The site on this target, a bacterial DNA-directed DNA polymerase, mixes aromatic and aliphatic side chains with arginines, lysines and acidic residues, mostly on helices. The chemical problem is to cover nonpolar surface without stranding nearby charges away from water or a partner.

Target sequence: MLIFHGENIVASRQKLIDKLKRFQGETIRLEGEKINLTQLKQALETQSLFGQEKLVVVENLFSRPTSKAKENFLHYIKENKPPNLVVWERKTIDGRVLVSFKFAQIEKFVVSAIIFKFLDSLSPQNKKNSLFLMHQCLKKDAPEMVFYMLSRQIRNLIIAADLGEKGLERMAPWQKGKFIRQAKNFSLQQLLNFYKKLSEIDWQQKTGRATIPLASQLDLLLASL

Starting minibinder, with three helices: MRRIVRFIIAFEYFFFDPYDDPDFDPALEHLADAFAEDGEFDPSSSDFSIDSLYRAFFDFLDS

Computed backbone of the complex, before any changes:
């Protein structure tokens, strides 16, 4: 059994995709927030139609809200220790929960501290420093990871600027305070214009229309602040 | 202004899975659902494509 978790979803997702590409057999992918225990059991316990090896991927099972159903999933997994289960989690699993899953191979994918330093530096008056910090990030991380985190940061700043603390209820108080303070360096229109440029880059990358590398698109984007 | 932020919230998964997973793109599904609820886009239409969804979004941001 494999567990992939942590905030570096670009790295964890790549690891999962590489695993799936190398696997010779039937692959079943389940959304952990939508399945019931019967569906999980059927996926894990039934044989493939043509006797193929079977790999079952469950996404965001541990991230599911606390409920009896979630407890039943976790209990079933602890008791049966299914060797053909892969769990991928968007968020870090609490270490207290993971103690019960030491029988699994657990890989945690972390975000580099330099990425947070870069993201926190963003303001219209700090372009040169933000560009320098982004280039430091690119020495250690893929441009796709930097792009993902930048997009998430700008989205959170837009929410902070328009909705304030009410839009950030899922965050710790110290995180809310940081986003609210940083958002004050921008107008809402500046943030929305930046988000539109991020969306155009994403469209070009997903459709193969990009004419320059992503790292170069990020340079131009930050220079436009 | 508040309507634009609602769609940006819905587009939370905008950059999720940039490594070309053809069987799973939750960012586009979430955006399509938000437009469908608003009555601006039919994701079940035969005209549905990644390009048509982004064009609707760009037109929305310009409005």
């Amino acid at each position: 059994m494999l567990i992939f978790h942590g905030e570096n979803i670009v790295a964890s997702r790549q690891k999962l995709i590489d695993k799936l590409k190398r696997f010779q057999g039937e692959t079943i992918r389940l959304e952990g927030e939508k399945i019931n225990l019967t569906q999980l059991k059927q996926a894990l316990e039934t044989q493939s139609l043509f006797g193929q090896e079977k790999l079952v991927v469950v996404e965001n099972l541990f991230s599911r809200p606390t409920s009896k159903a979630k407890e039943n999933f976790l209990h079933y997994i602890k008791e049966n220790k299914p060797p053909n289960l892969v769990v991928w989690e968007r968020k870090t699993i609490d270490g207290r929960v993971l103690v019960s899953f030491k029988f699994a191979q657990i890989e945690k994918f972390v975000v580099s501290a330099i990425i947070f330093k870069f993201l926190d530096s963003l303001s219209p008056q700090n372009k040169k420093n933000s560009l320098f910090l982004m280039h430091q990030c690119l020495k250690k991380d893929a441009p796709e990871m930097v792009f993902y985190m930048l997009s998430r940061q700008i989205r959170n700043l837009i929410i902070a600027a328009d909705l304030g603390e009410k839009g950030l209820e899922r965050m710790a108080p110290w995180q809310k305070g940081k986003f609210i303070r940083q958002a004050k360096n921008f107008s809402l229109q500046q943030l929305l214009n930046f988000y539109k440029k991020l969306s155009e880059i994403d469209w070009q990358q997903k459709t193969g229309r990009a004419t320059i590398p992503l790292a170069s698109q990020l340079d131009l984007l930050l220079a436009s602040l | 202004m508040r309507r634009i932020v609602r769609f940006i919230i819905a587009f939370e998964y905008f950059f999720f899975d940039p490594y070309d997973d053809p069987d799973f793109d939750p960012a586009l599904e979430h955006l399509a659902d938000a437009f469908a609820e608003d009555g601006e886009f039919d994701p079940s239409s035969s005209d549905f494509s990644i390009d048509s969804l982004y064009r609707a979004f760009f037109d929305f941001l310009d409005s």

Every structure and binding outcome here comes from prediction, and none has been measured. Each variant makes replacements in the binder and is compared with the parent sequence, the best design up to that point.

## Variant 1: position 25

From what the model says, Asp25 to Trp likely diminishes binding. Asp25, in helix 2, forms a salt bridge with target Lys206, which a neutral indole cannot reproduce. The variant has no reliable placement on the target, so blaming the lost charge pair is an inference. Asp25 stays.

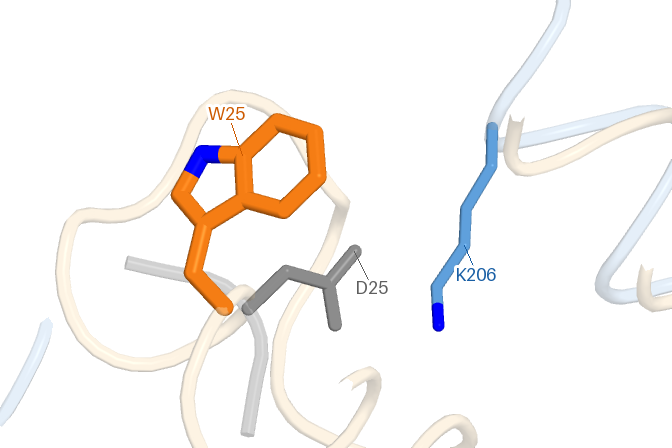
Asp25 to Trp is overlaid on the parent pose, with the old side chain gray, the new one orange and target Lys206 blue. In every panel, a dashed line is a polar contact in that particular model; the text goes by what most predictions agree on, which may be fewer bonds.

## Variant 2: positions 12 and 17

Next come Glu12 to Phe and Asp17 to Arg. Predicted call: greatly enhanced binding. Position 12 trades a salt bridge with target Arg155 for packing against target Tyr148, Ser151, Arg152 and Arg155. Position 17 loses its salt bridge to target Arg13 and puts a like charge beside it. The broader packing may outweigh these costs, but the whole binder shifts, and neither replacement can take sole credit. Both carry forward.

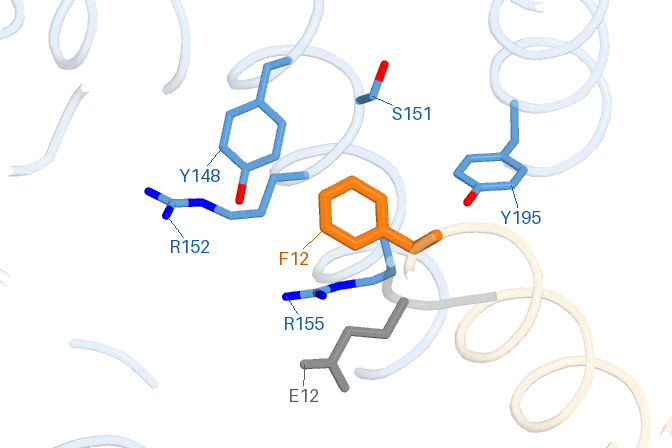
Glu12 to Phe is shown with target Tyr148, Ser151, Arg152, Arg155 and Tyr195.

## Variant 3: positions 15 and 16

Following Phe15 to Trp and Phe16 to Ala, predicted affinity turns out lower. Trp15 keeps the old contacts and adds target Phe147 and Lys206. Phe16 lies against target Phe147, Tyr148 and Ser151, whereas alanine reaches only Tyr148. Removing that ring plausibly leaves aromatic surface uncovered, though the bulkier Trp15 may also contribute. Both phenylalanines stay.

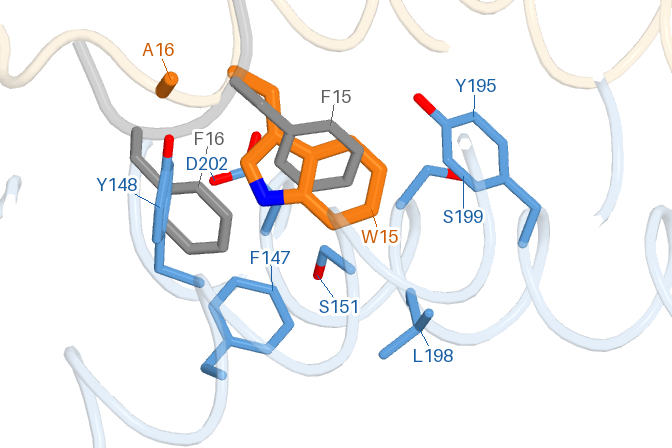
Phe15 to Trp and Phe16 to Ala appear among target residues including Phe147, Tyr148 and Ser151.

## Variant 4: position 11

Our model suggests that Phe11 to Tyr has little effect on recognition of the target. This helix 1 ring still rests on target Tyr195 and Ser199, and its new hydroxyl hydrogen-bonds to target Asp202. The bond may only repay the cost of removing water from both groups. The parent sequence keeps Phe11.

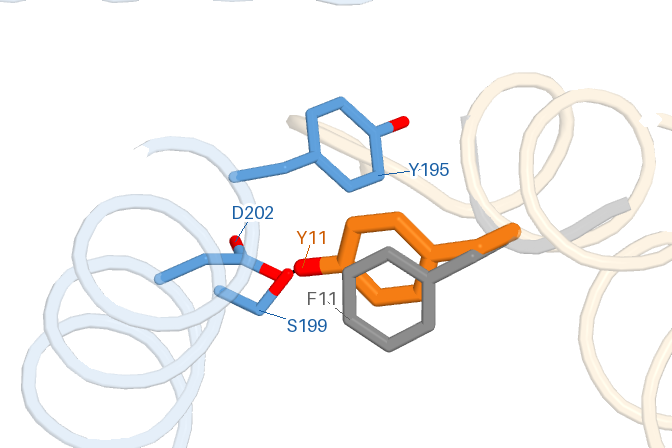
Phe11 to Tyr is drawn beside target Tyr195, Ser199 and Asp202.

## Variant 5: positions 21 and 23

From what the model says, Asp21 to Phe with Asp23 to His likely diminishes binding sharply. Both aspartates pair with target Arg13, and Asp23, in helix 2, also pairs with target Arg29. The new complex is too uncertain to read, but removing both negative charges probably deprives these arginines of their partners. The aspartates remain.

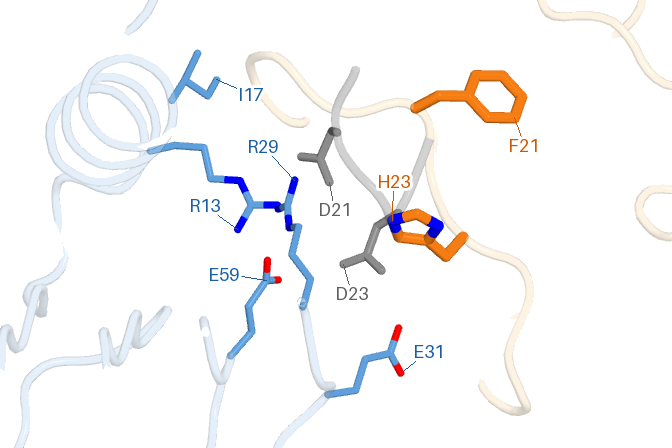
Asp21 to Phe and Asp23 to His are shown with target Arg13, Ile17, Arg29, Glu31 and Glu59.

## Variant 6: positions 8 and 57

Today's pair is Ile8 to Lys and Phe57 to Gly. Predicted call: much weaker binding. Ile8 in helix 1 and Phe57 in helix 3 both press against target Tyr195, with Ile8 also meeting target Arg155 and Ile158. No dependable pose emerges. Lysine would bring positive charge near that arginine, while glycine removes a ring and tends to loosen helices, so either could be responsible. Neither is kept.

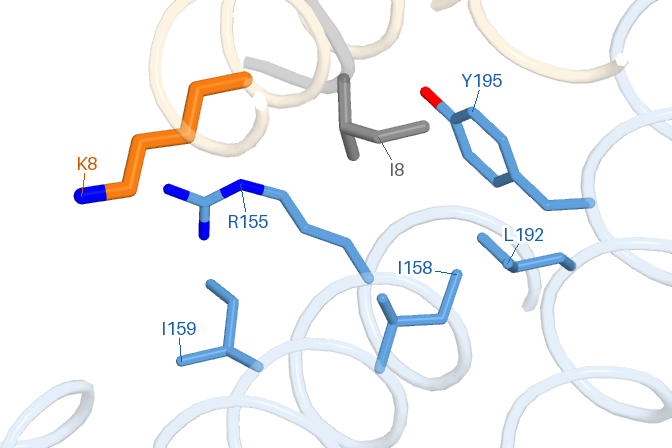
Ile8 to Lys appears with target Arg155, Ile158, Ile159, Leu192 and Tyr195.

## Variant 7: position 2

Computed affinity following Arg2 to Ser turns out higher. In the binder's N-terminal loop, arginine only grazes target Asp162, whereas serine hydrogen-bonds to it. A short, well-placed hydroxyl seems to serve better here than a long, flexible cation. Binder Phe15 and Phe24 also gain contacts with target Phe147 and Lys206, respectively. Ser2 joins the parent sequence.

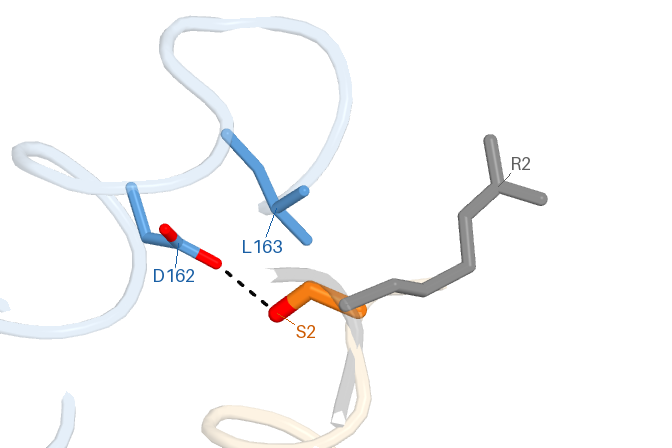
Arg2 to Ser is drawn next to target Asp162 and Leu163.

## Variant 8: positions 12 and 15

Our model suggests that Phe12 to Glu with Phe15 to Glu hinders recognition of the target. Both glutamates form salt bridges with target Arg155, and Glu15 hydrogen-bonds to target Ser151 and Tyr195. However, the rings' packing against target Phe147, Tyr148 and Leu198 disappears. The new polar bonds apparently cannot repay lost nonpolar contact and the desolvation of two carboxylates. The parent sequence stands.

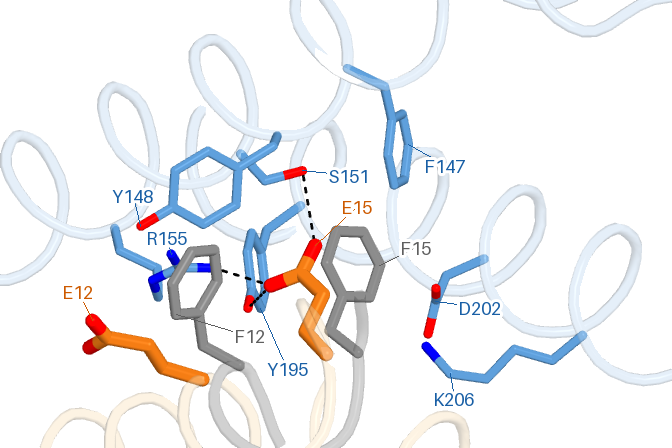
Phe12 to Glu and Phe15 to Glu appear among target residues including Phe147, Ser151, Arg155 and Tyr195.

## Variant 9: positions 4 and 8

From what the model says, Ile4 to Leu with Ile8 to Val likely leaves binding about the same. Leu4 keeps target Leu192 and adds target Leu188, while Val8 preserves the contacts of isoleucine. This end of helix 1 appears to tolerate modest changes in aliphatic shape. Both isoleucines stay.

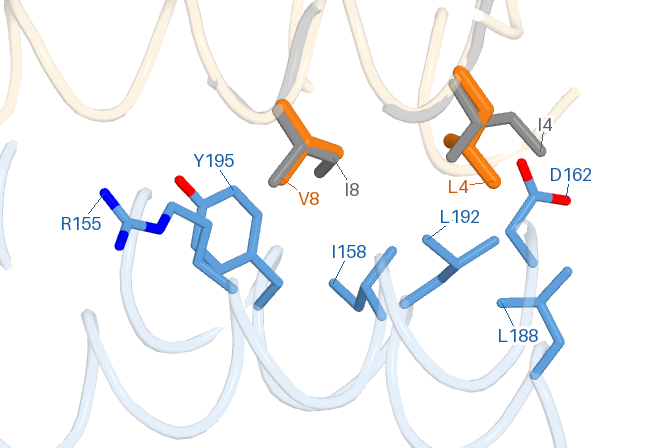
Ile4 to Leu and Ile8 to Val are shown with target residues including Ile158, Leu188, Leu192 and Tyr195.

## Variant 10: positions 12 and 18

We look at Phe12 to Gln and Pro18 to Ser. Predicted call: enhanced binding. Gln12 gives up packing with target Tyr148 and Arg152 but hydrogen-bonds to target Ser151 and Tyr195, whose hydroxyls may suit a neutral amide. In the loop, Ser18 retains little of proline's contact with target Ile17, while nearby binder Phe16 gains target Arg13 and Trp88. The replacements' contributions cannot be separated, and both carry forward.

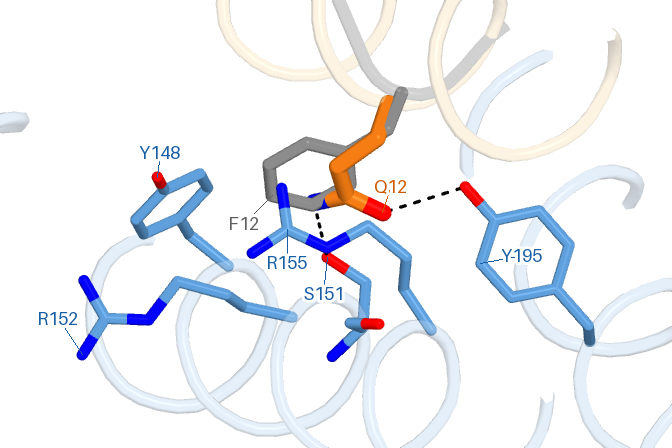
Phe12 to Gln is drawn with target Tyr148, Ser151, Arg152, Arg155 and Tyr195.

## Variant 11: position 22

Modelled affinity following Pro22 to Gln turns out far lower. Proline rests against target Arg29, and glutamine hydrogen-bonds to it instead. Contacts change along the loop, with binder Asp20 switching its salt bridge from target Lys21 to target Arg13. These exchanges alone do not explain so large a drop; proline's rigid ring may help hold the loop in shape. Pro22 stays.

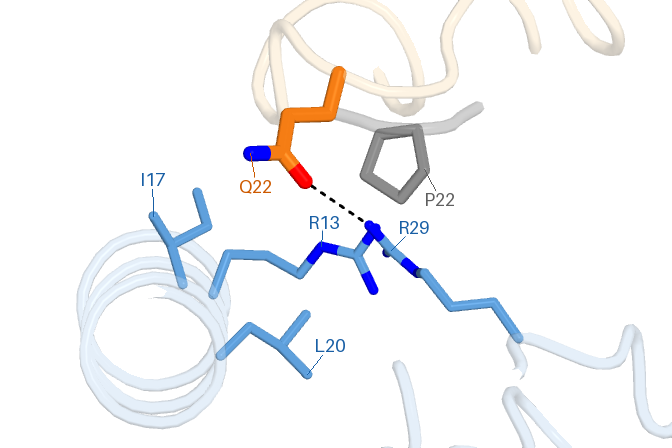
Pro22 to Gln appears beside target Arg13, Ile17, Leu20 and Arg29.

## Variant 12: position 11

Our model suggests that Phe11 to Ile hinders recognition of the target. Isoleucine keeps target Tyr195 but no longer reaches target Ser199, and packing elsewhere shows both gains and losses. Since tyrosine is tolerated here, an aromatic ring's reach and flat face probably matter. Phe11 is retained.

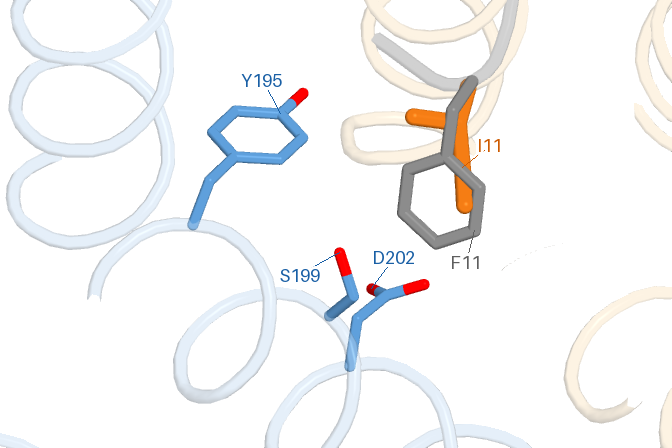
Phe11 to Ile is shown with target Tyr195, Ser199 and Asp202.

## Variant 13: position 19

From what the model says, Tyr19 to Asn likely enhances binding. This loop position keeps its hydrogen bond to the backbone of target Lys206 but stops packing against that residue. Binder Phe14 gains a backbone hydrogen bond with the same lysine, perhaps because the smaller asparagine leaves it room to settle. Asn19 enters the parent sequence.

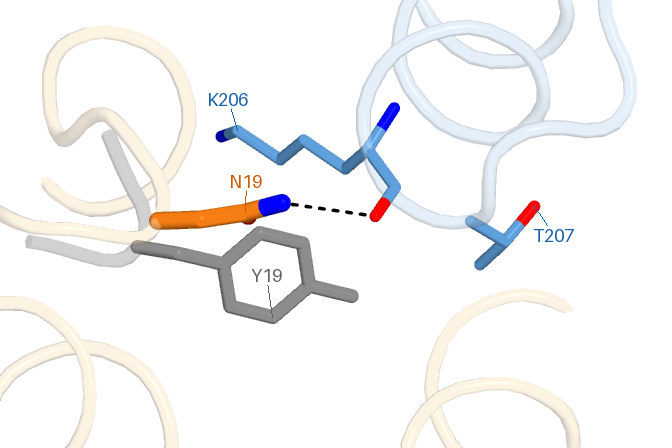
Tyr19 to Asn is drawn beside target Lys206 and Thr207.

## Variant 14: position 50

Today's replacement is Ile50 to Arg. Predicted call: greatly reduced binding. Ile50, in helix 3, sits against target Thr207. Arginine only skims that threonine and target Lys206, and binder Phe14 loses its packing on the lysine. Lost nonpolar contact and added positive charge near a cation are plausible causes. Ile50 stays.

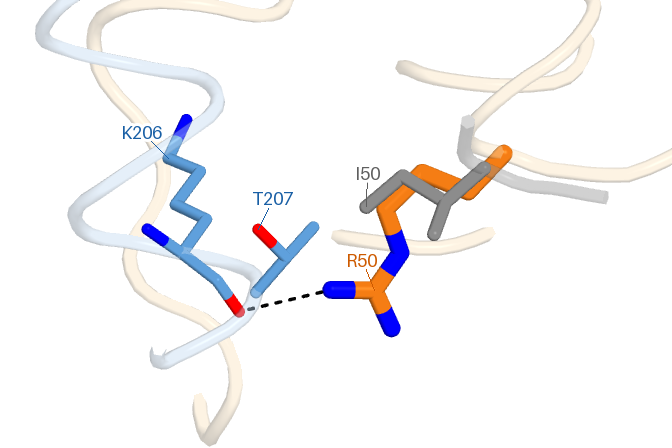
Ile50 to Arg appears with target Lys206 and Thr207.

## Variant 15: positions 57 and 58

Following Phe57 to Trp and Phe58 to Glu, expected affinity turns out far lower. In helix 3, Phe57 covers target Tyr195 and Ser199, while Phe58 covers target Lys196, Ser199, Glu200 and Trp203. The variant cannot be placed with confidence. Glu58 might repel target Glu200, and Trp57 might crowd its neighbours, but their effects are not isolated. Neither is kept.

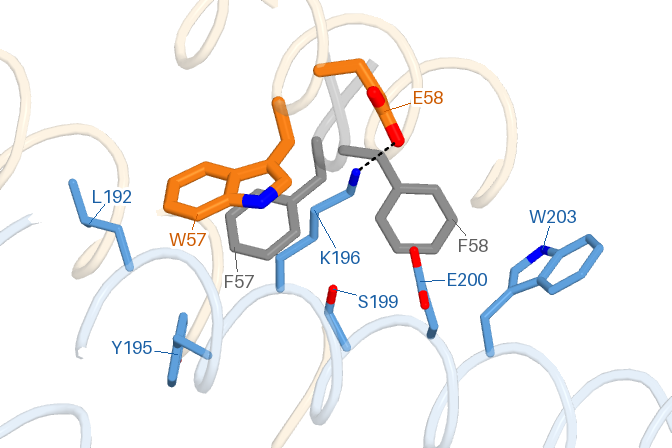
Phe57 to Trp and Phe58 to Glu are shown with target residues including Tyr195, Lys196, Glu200 and Trp203.

## What the target favors

The best design overall has this sequence: MSRIVRFIIAFQYFFFRSNDDPDFDPALEHLADAFAEDGEFDPSSSDFSIDSLYRAFFDFLDS

It carries Arg2 to Ser, Glu12 to Gln, Asp17 to Arg, Pro18 to Ser and Tyr19 to Asn. Its interface is confidently modelled, and it is predicted to bind far better than the starting design.

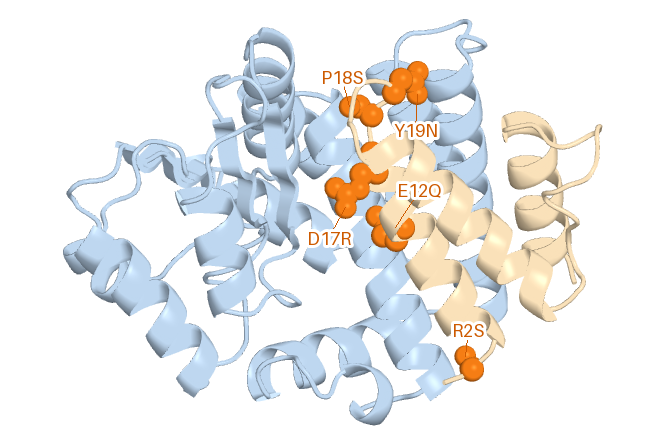
The final complex shows the target in pale blue and the binder in pale orange, with side chains that differ from the start as orange spheres.

The predictions favor a nonpolar face built from binder helices 1 and 3. Aromatic rings at positions 11, 15, 16, 57 and 58 cover the surface around target Tyr148, Tyr195, Ser199 and Trp203, supported by aliphatic side chains at binder positions 4, 8 and 50. Designs with an uncharged residue at binder position 12 fare better than those with glutamate, and the best has glutamine, although that position never changes alone.

Around this face, the predictions favor small hydrogen-bonding side chains at binder positions 2 and 19, proline at 22, and aspartates at 21, 23 and 25 near the target's basic residues. They argue against stripping those acids, shrinking the rings or putting charge into the nonpolar face, even where a new salt bridge can form.